The target was Protein ApaG: MYSQTTRDIEVTVKPFYLDDQSSPGDNHFVWAYRVRIVNKGSRTVQLLRRHWVITDAIGRVQEVKGPGVVGEQPVLRPGDAYEYTSGTPLPTPSGIMVGTYEMEDEDGSAFDIAIPAFSLDSPHEKPRLN

The starting antibody Fv, with each chain numbered sequentially, was: VH: QVQLQESGPGLVKPSETLSLTCTVSGFDIFFNQLHWVRQAPGKGLEWLGVIEEFFGTAYNTPFTSRLTISVDTSKNQFSLKLSSVTAADTAVYYCARISDDHKGHWGQGTLVTVSS VL: EIVLTQSPDFQSVTPKEKVTITCRASQSVYKFLHWYQQKPDQSPKLLIKHASTLQSGIPSRFSGSGSGTDFTLTINSLEAEDAATYYCQQNWRGRRTFGQGTKLEIK

This is the structural model for those sequences.
Amino acid sequence: MYSQTTRDIEVTVKPFYLDDQSSPGDNHFVWAYRVRIVNKGSRTVQLLRRHWVITDAIGRVQEVKGPGVVGEQPVLRPGDAYEYTSGTPLPTPSGIMVGTYEMEDEDGSAFDIAIPAFSLDSPHEKPRLN
Amino acid sequence: QVQLQESGPGLVKPSETLSLTCTVSGFDIFFNQLHWVRQAPGKGLEWLGVIEEFFGTAYNTPFTSRLTISVDTSKNQFSLKLSSVTAADTAVYYCARISDDHKGHWGQGTLVTVSS
Amino acid sequence: EIVLTQSPDFQSVTPKEKVTITCRASQSVYKFLHWYQQKPDQSPKLLIKHASTLQSGIPSRFSGSGSGTDFTLTINSLEAEDAATYYCQQNWRGRRTFGQGTKLEIK
């Protein structure tokens, strides 16, 4: 469980390795991650854009940017929570994700909130030998 | 080499379902935002919708009840289904890979005519 | 829904002149406004992303400016090959929208 708060908005992420959707012999490893976003502040906000940076075990980087999450741009009043599940494949048995959400407050001002960095771990990870 | 190619019937009868497939190569379909855009003869571009990673979709408001966009990763394809078509749905249909990080890659387009 | 309104709808232009096309958004899209060129019987081609970032392979006579609600595409010395329809497009919201288009013709 990974958590970070920005401007009274808490982002919590829980990753899960999906064994039955993965094919380790084909270098195909799949995770789901559940995200919970809680507005602990006093102002209404709307999640408008996402930015993910996904790094595999050999340092290859994918960036994903776009509007919304899972096709939605949720409005969070004070005390509201929003949960969604998404996922990612990697060609390696481990990796790291980190990102931001771009929010808009009730005054129309845009700002970023942090998504905590989290590891994508699997039972197929190998210890590094240097 | 990134390529996108639309395929499907060029003629569809009114009230039926328009079904198109976009076959892609040169990139991993899963990490990409994949769009359908259409253009009626002599008219402007009309965005239809997008499918994103992990099955997220967003559709243009007039189409939310008739449009489905889906992906088949095993065939490196994504598809459009538009139900209950009328002559107003006659257009060139484009599939496209569009993201903040890429130049934007479009198929060549396929004309679909809705006619009795 | 964010409506993008382009101006003018149509313009006939002498080669070598400066051309300005505007795009106005019904609400702020910050800098998430992009410009496409479409020649007859061709797919759209991205010219400028994020209001002002010129794409590789696009001639430097093209430039973009603006943020928020008011955006401009400029062609500094028009060439005959620039005869096309130009569209602005936003992706700040999940439902993307295009402007209605601006057709440029060469005299």
């Amino acid at each position: 469980m990974y958590s970070q708060t920005t401007r009274d908005i808490e982002v919590t992420v829980k990753p899960f390795y999906l064994d039955d959707q993965s094919s380790p012999g084909d270098n195909h490893f799949v995770w789901a991650y559940r995200v919970r976003i809680v507005n602990k502040g006093s102002r209404t906000v709307q999640l408008l854009r996402r930015h993910w940076v996904i790094t595999d075990a050999i340092g290859r980087v994918q960036e994903v940017k776009g509007p919304g999450v899972v096709g939605e741009q949720p409005v969070l009043r004070p005390g509201d929570a929003y949960e969604y599940t998404s996922g990612t494949p990697l060609p390696t048995p481990s990796g790291i994700m980190v990102g931001t959400y771009e929010m808009e407050d009730e005054d129309g001002s845009a700002f970023d909130i942090a998504i905590p960095a989290f590891s994508l771990d699997s039972p197929h990870e190998k210890p590094r030998l240097n | 080499q990134v390529q996108l190619q639309e395929s499907g019937p060029g003629l569809v009868k009114p009230s039926e379902t328009l079904s198109l497939t976009c076959t892609v190569s040169g990139f991993d379909i899963f990490f990409n935002q994949l769009h359908w855009v259409r253009q009626a003869p002599g008219k402007g571009l009309e965005w239809l919708g997008v499918i994103e990673e992990f099955f997220g979709t967003a559709y243009n408001t007039p189409f939310t009840s008739r449009l489905t966009i889906s992906v088949d990763t095993s065939k490196n394809q994504f598809s459009l289904k538009l139900s209950s078509v009328t002559a107003a749905d006659t257009a060139v249909y484009y599939c496209a890979r569009i993201s903040d990080d890429h130049k934007g890659h479009w198929g060549q387009g396929t004309l679909v005519t809705v006619s009795s | 829904e964010i409506v993008l309104t382009q101006s003018p709808d149509f313009q006939s232009v002498t080669p070598k002149e400066k051309v300005t096309i505007t795009c106005r958004a019904s609400q702020s899209v910050y800098k998430f406004l992009h410009w496409y060129q479409q020649k007859p019987d061709q797919s759209p081609k991205l010219l400028i992303k994020h209001a002002s970032t010129l794409q590789s392979g696009i001639p430097s006579r093209f430039s973009g400016s603006g943020s928020g609600t008011d955006f401009t595409l400029t062609i500094n010395s028009l060439e005959a090959e620039d005869a096309a329809t130009y569209y602005c497009q936003q992706n700040w919201r999940g439902r993307r929208t295009f402007g209605q288009g601006t057709k440029l013709e060469i005299k």

Nothing was measured in a laboratory: the structures were computed, and each effect was judged from the predicted interface.

Trial 1 made the change heavy Glu52→Leu, which was predicted to be strongly unfavorable for binding. The glutamate had formed a salt bridge with target Arg50, and leucine has no charge to offer in its place. Losing that pair may have mattered, but the variant could not be placed reliably on the target, so there were no new contacts to interpret. The starting design remained the parent, the design on which the next change was built.

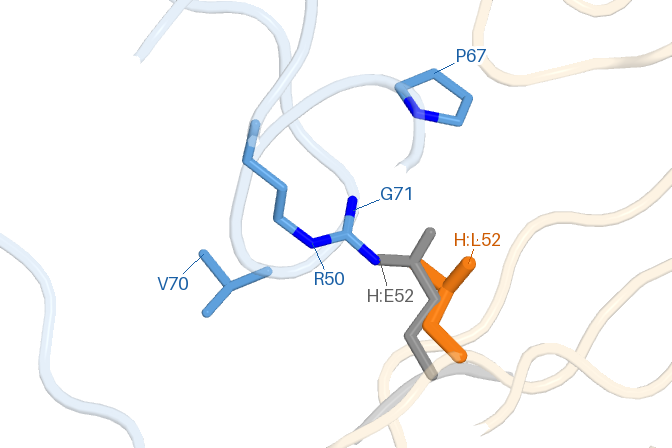
Heavy Glu52→Leu near target Arg50 and Val70, with the old side chain in gray, the new one in orange and target residues in blue. Only one of the repeated predictions is pictured each time, with dashes for its possible hydrogen bonds; some don't hold up in repeat predictions, and the text doesn't count them.

Trial 2 combined heavy Phe30→Ile, light Phe32→Tyr and light Gly94→Val. Predicted binding was better than the parent's, and all three were carried forward. Light Gly94 had only grazed target Pro67 and Gln73, whereas valine settled against both and against Gly71. Light Tyr32 still lay against target Arg49. Heavy Ile30 gave up the phenylalanine's contacts with target Thr88 and Pro89, and heavy Asp101 lost its salt bridge to target Lys65. The space filled by valine was a plausible source of the gain, though no change was tested alone.

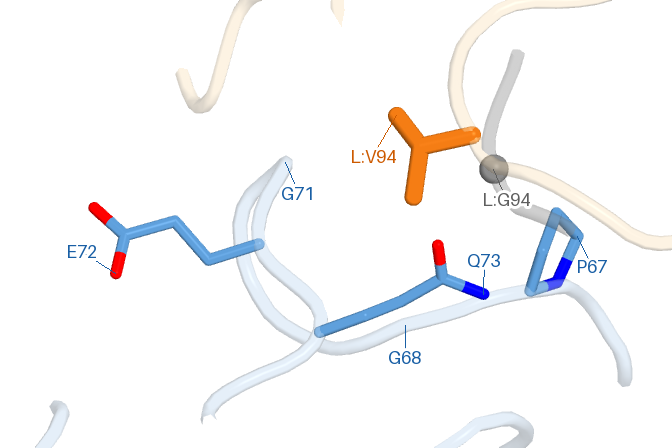
Light Gly94→Val beside target Pro67, Gly71 and Gln73.

Trial 3 brought together heavy Glu52→Leu, heavy Asp101→Ile and light Tyr30→Phe. The modelled hold on the target was neither tighter nor looser, so the parent stayed. Heavy Leu52 exchanged the salt bridge to target Arg50 for nonpolar contact with Val70. Heavy Ile101 lost a hydrogen bond to the backbone of target Val64 but lay along Glu63, Val64 and Lys65. Light Phe30, lacking a hydroxyl, lost the hydrogen bonds to target Glu104 and Gly108. Leucine at heavy 52 was thus tolerated here, unlike in trial 1, perhaps because packing elsewhere compensated.

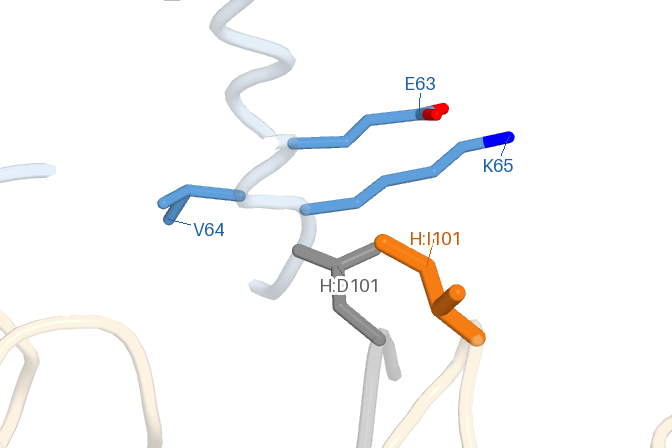
Heavy Asp101→Ile beside target Glu63, Val64 and Lys65.

In trial 4, the heavy Gly56→Asn variant was predicted to recognize the target better than the parent, and replaced it. Glycine had scarcely reached target Val70. Asparagine rested against that valine and hydrogen-bonded to target Ser86, while heavy Phe31 gained contact with target Val64. A small polar side chain probably suited this spot because it could engage both a nonpolar and a polar neighbor.

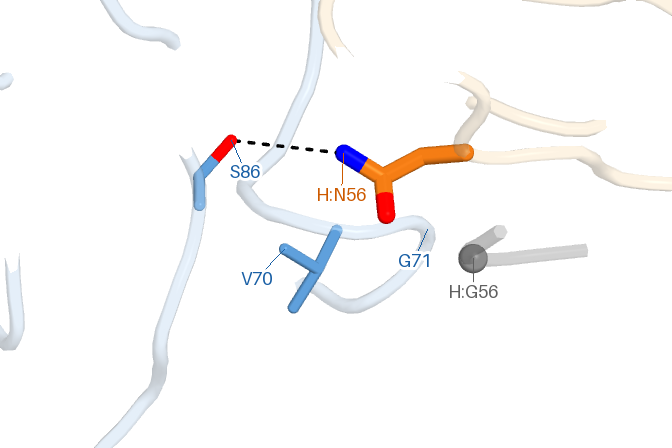
Heavy Gly56→Asn with target Val70, Gly71 and Ser86.

Once trial 5 introduced heavy Glu52→Gln and light Val94→Asp, the antibody became a weaker predicted binder, and neither change was kept. Glutamine reduced the salt bridge with target Arg50 to a hydrogen bond. Aspartate still touched target Gly71 but no longer Pro67 or Gln73, and heavy Glu53 lost contact with target Val64. The missing charge pair, the thinner packing or both could have been responsible.

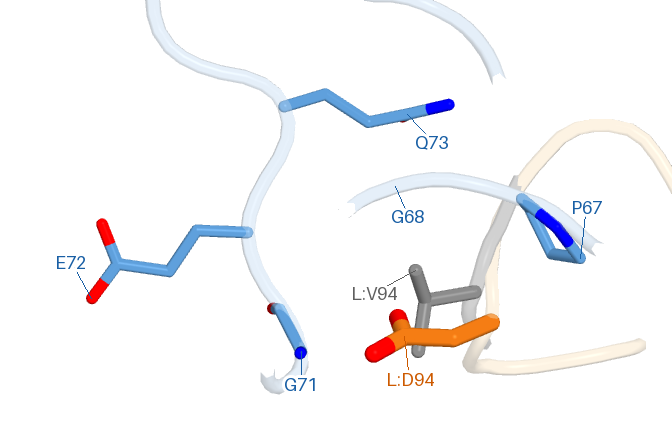
Light Val94→Asp near target Pro67, Gly71 and Gln73.

After heavy Phe54→Ile in trial 6, the computed interface was plausibly less stable, and the parent was retained. The ring had lain over target Ser86 and Gly87, while isoleucine touched Pro89 instead. Glycine leaves a strand's backbone exposed, and a flat ring probably covered that surface better than a branched side chain could.

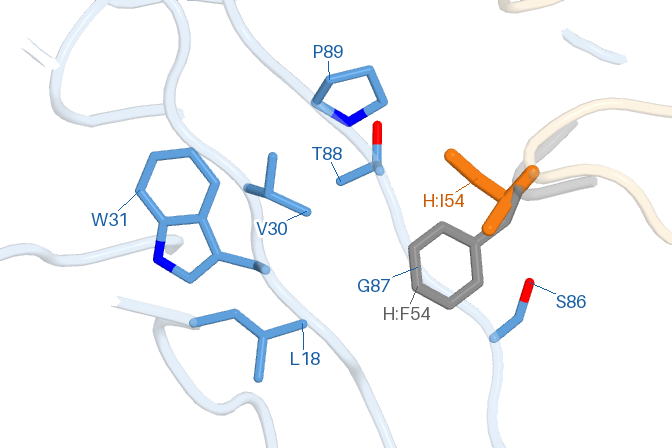
Heavy Phe54→Ile with target Ser86, Gly87 and Pro89.

Trial 7, light Arg96→Gln, had essentially no predicted effect on binding and was not adopted. Arginine had leaned on target Pro67, whereas glutamine found no lasting partner. Light Trp92 also lost its packing against target Arg49. Neither contact appeared essential.

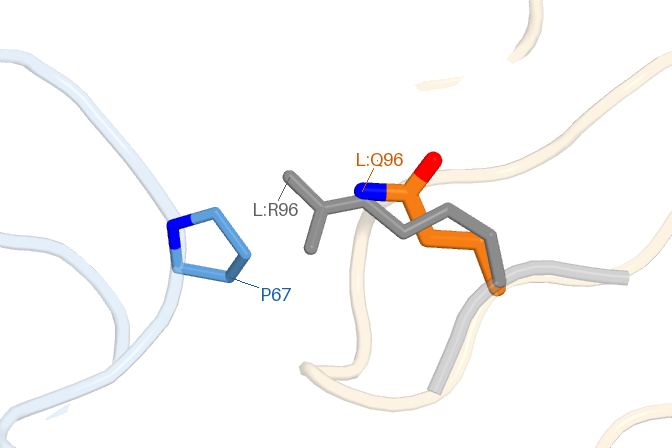
Light Arg96→Gln near target Pro67.

Trial 8 tested light Tyr30→Ser, and predicted binding was on par with that of the parent, which stayed. Tyrosine had hydrogen-bonded to target Glu104, while the much shorter serine made no consistent contact. That bond may have been worth little because water can satisfy the same groups.

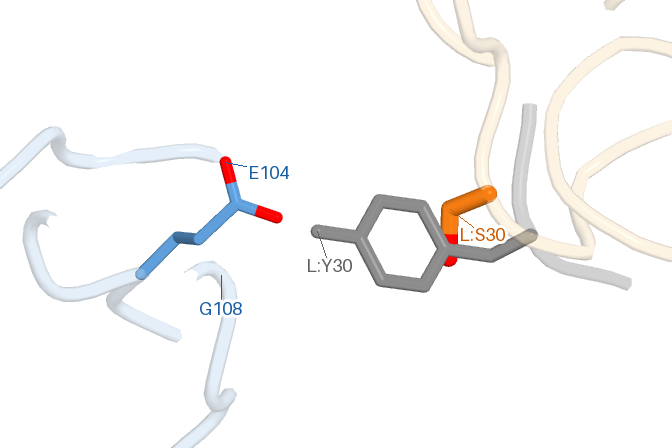
Light Tyr30→Ser with target Glu104 and Gly108.

The change in trial 9 was heavy Phe31→Asn, and the modelled hold on the target tightened, making this the new parent. Phenylalanine had pressed against target Ile54, Gln62 and Val64. Asparagine let go of Ile54, kept the other two contacts and added hydrogen bonds to target Gln62 and Thr88. Heavy Glu53 lost contact with target Val64. Pairing an amide with these polar neighbors apparently outweighed the lost packing.

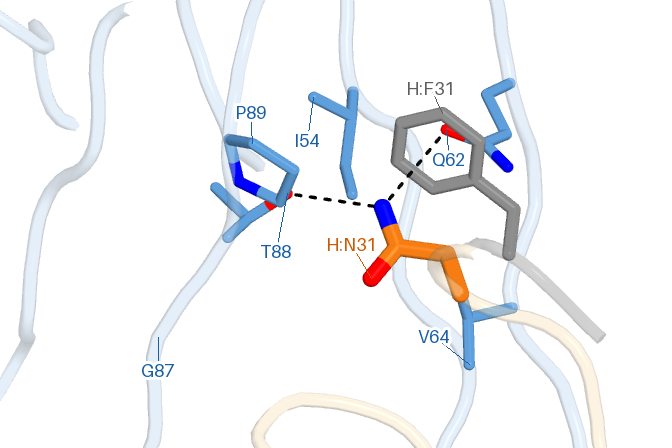
Heavy Phe31→Asn among target Ile54, Gln62, Val64 and Thr88.

In the trial 10 variant, carrying heavy Gln33→Glu, heavy Phe54→Val and light Arg96→Leu, predicted recognition was far poorer than in the parent, and the set was dropped. Heavy Glu33 traded a hydrogen bond to the backbone of target Lys65 for a salt bridge with Arg50. Heavy Val54 left target Leu18, Ser86 and Gly87 for Pro89, echoing trial 6, and light Leu96 lost target Pro67.

Nearby, heavy Glu53 and Phe55 picked up target Ser86 and Gly87, respectively. However, heavy Asp101 moved out of range of both the attraction of target Lys65 and the repulsion of Glu63, and light Tyr30 stopped packing against target Glu104. So broad a rearrangement could not be assigned to one change.

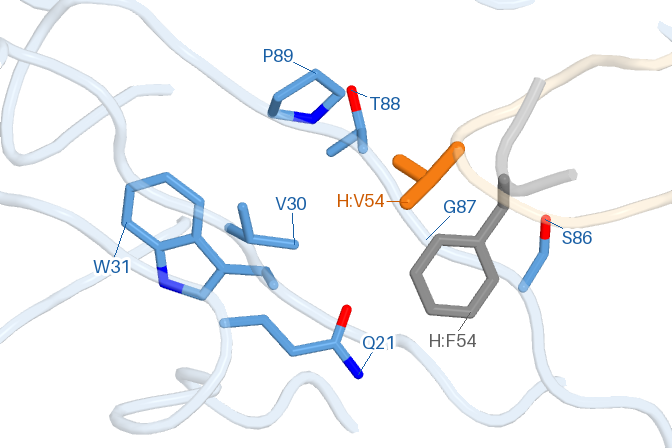
Heavy Phe54→Val with target Ser86, Gly87 and Pro89.

With heavy Asn31→His, heavy Glu52→Gln and light Val94→Ser in trial 11, the antibody was predicted to bind more weakly, so the parent stood. Histidine preserved the hydrogen bonds to target Gln62 and Thr88 and added contact with Ile54 and Pro89, while light Trp92 gained target Glu102. Glutamine again offered target Arg50 only a hydrogen bond. Serine bonded to the backbone of target Pro67 but lost valine's packing there and at Gly71 and Gln73. The resemblance to trial 5 pointed toward heavy 52 or light 94 without separating them.

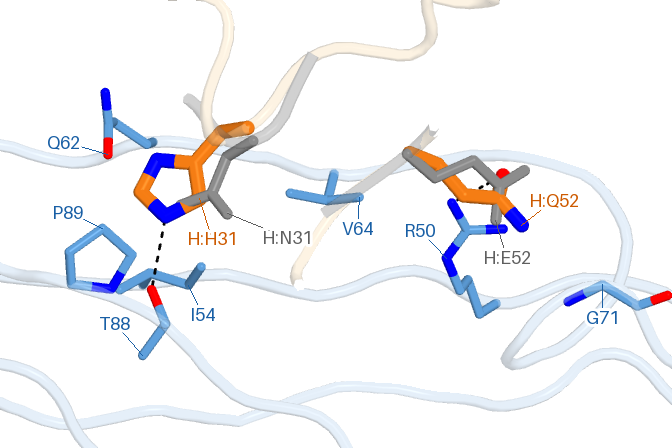
Heavy Asn31→His and heavy Glu52→Gln with target Arg50, Gln62 and Thr88.

Trial 12 paired light Tyr32→Phe with light Arg96→Glu. The computed interface was plausibly less stable, and both were discarded. Phenylalanine stayed against target Arg49 but lacked the hydrogen bond that tyrosine by then made to target Glu102. Glutamate lost contact with target Pro67. Since trial 7 had tolerated that loss, the missing hydroxyl or the new negative charge seemed the likelier cause.

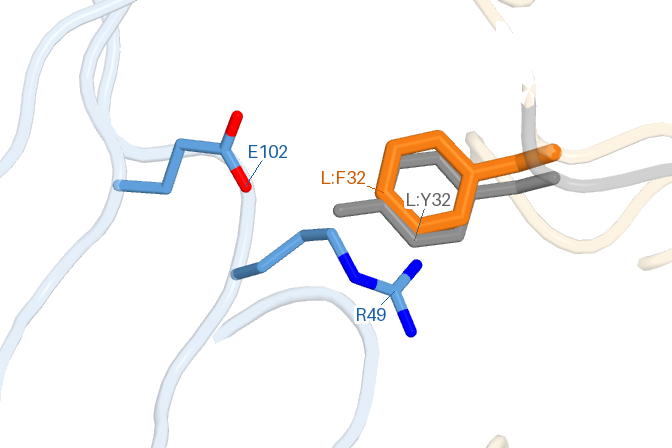
Light Tyr32→Phe beside target Arg49 and Glu102.

Trial 13, heavy Gln33→Asp, was predicted to be unfavorable and was not kept. Like glutamate in trial 10, aspartate formed a salt bridge with target Arg50 at the expense of the hydrogen bond to the Lys65 backbone. Heavy Glu52 and Glu53 were already placed to pair with that arginine, so another acid may have crowded negative charges together while removing a useful anchor.

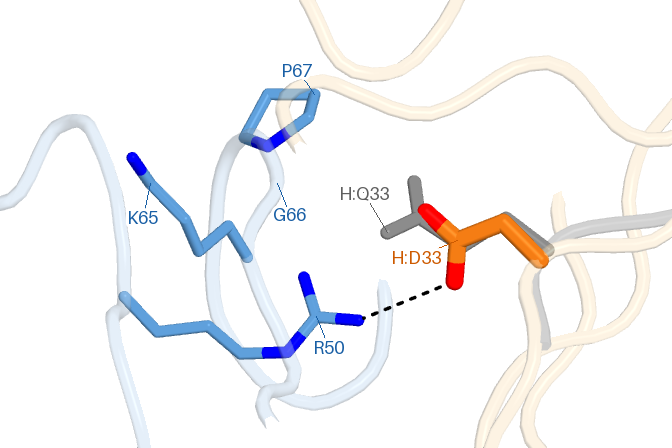
Heavy Gln33→Asp with target Arg50 and Lys65.

Trial 14 combined light Asn91→Asp and light Trp92→His. Predicted binding was better than the parent's, and both were kept. Light Asp91 retained the hydrogen bond from its backbone to target Arg49 and added a salt bridge to it. Histidine no longer packed against that arginine but kept the contact with target Leu48 and the backbone hydrogen bond to Gln73. The new charge pair was a reasonable explanation, although the two changes were not separated.

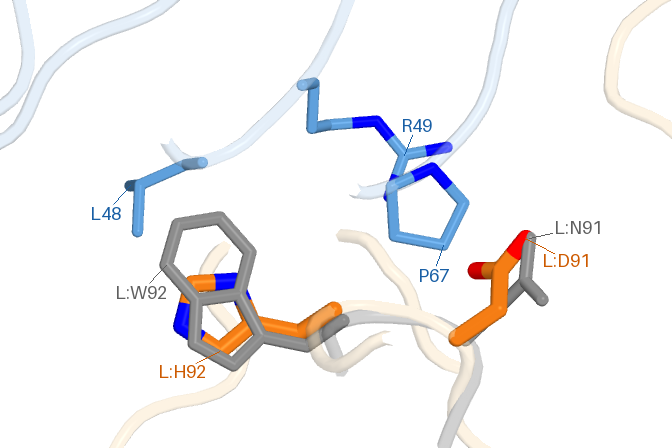
Light Asn91→Asp and light Trp92→His with target Leu48, Arg49 and Pro67.

The trial 14 design was the best overall, with far better predicted binding than the start. It carried heavy Phe30→Ile, Phe31→Asn and Gly56→Asn, together with light Phe32→Tyr, Asn91→Asp, Trp92→His and Gly94→Val.

Its sequence was: VH: QVQLQESGPGLVKPSETLSLTCTVSGFDIINNQLHWVRQAPGKGLEWLGVIEEFFNTAYNTPFTSRLTISVDTSKNQFSLKLSSVTAADTAVYYCARISDDHKGHWGQGTLVTVSS VL: EIVLTQSPDFQSVTPKEKVTITCRASQSVYKYLHWYQQKPDQSPKLLIKHASTLQSGIPSRFSGSGSGTDFTLTINSLEAEDAATYYCQQDHRVRRTFGQGTKLEIK

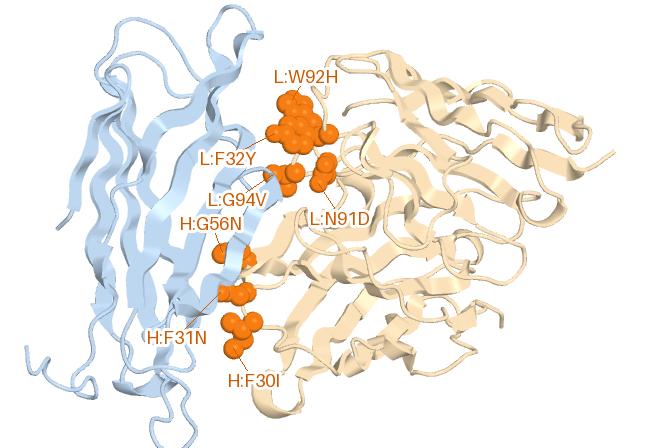
The whole final complex, with the target in pale blue, the binder in pale orange and side chains that differ from the start as orange spheres.

Taken together, the predictions favored acidic partners for two target arginines: heavy Glu52 and Glu53 for Arg50, and heavy Asp100 and light Asp91 for Arg49. Of these, heavy Glu53 and Asp100 were never varied. Single changes supported amides at heavy 31, 33 and 56, facing target Gln62 and Thr88, the Lys65 backbone, and Val70, respectively, along with an aromatic ring at heavy 54 over target Ser86 and Gly87. Combined changes suggested, less firmly, a small nonpolar side chain at light 94 and tyrosine at light 32. Light 30 and 96 each tolerated a smaller polar residue.

The predictions argued against an acid at heavy 33, a branched aliphatic residue at heavy 54, and removing the charge at heavy 52 without compensation elsewhere.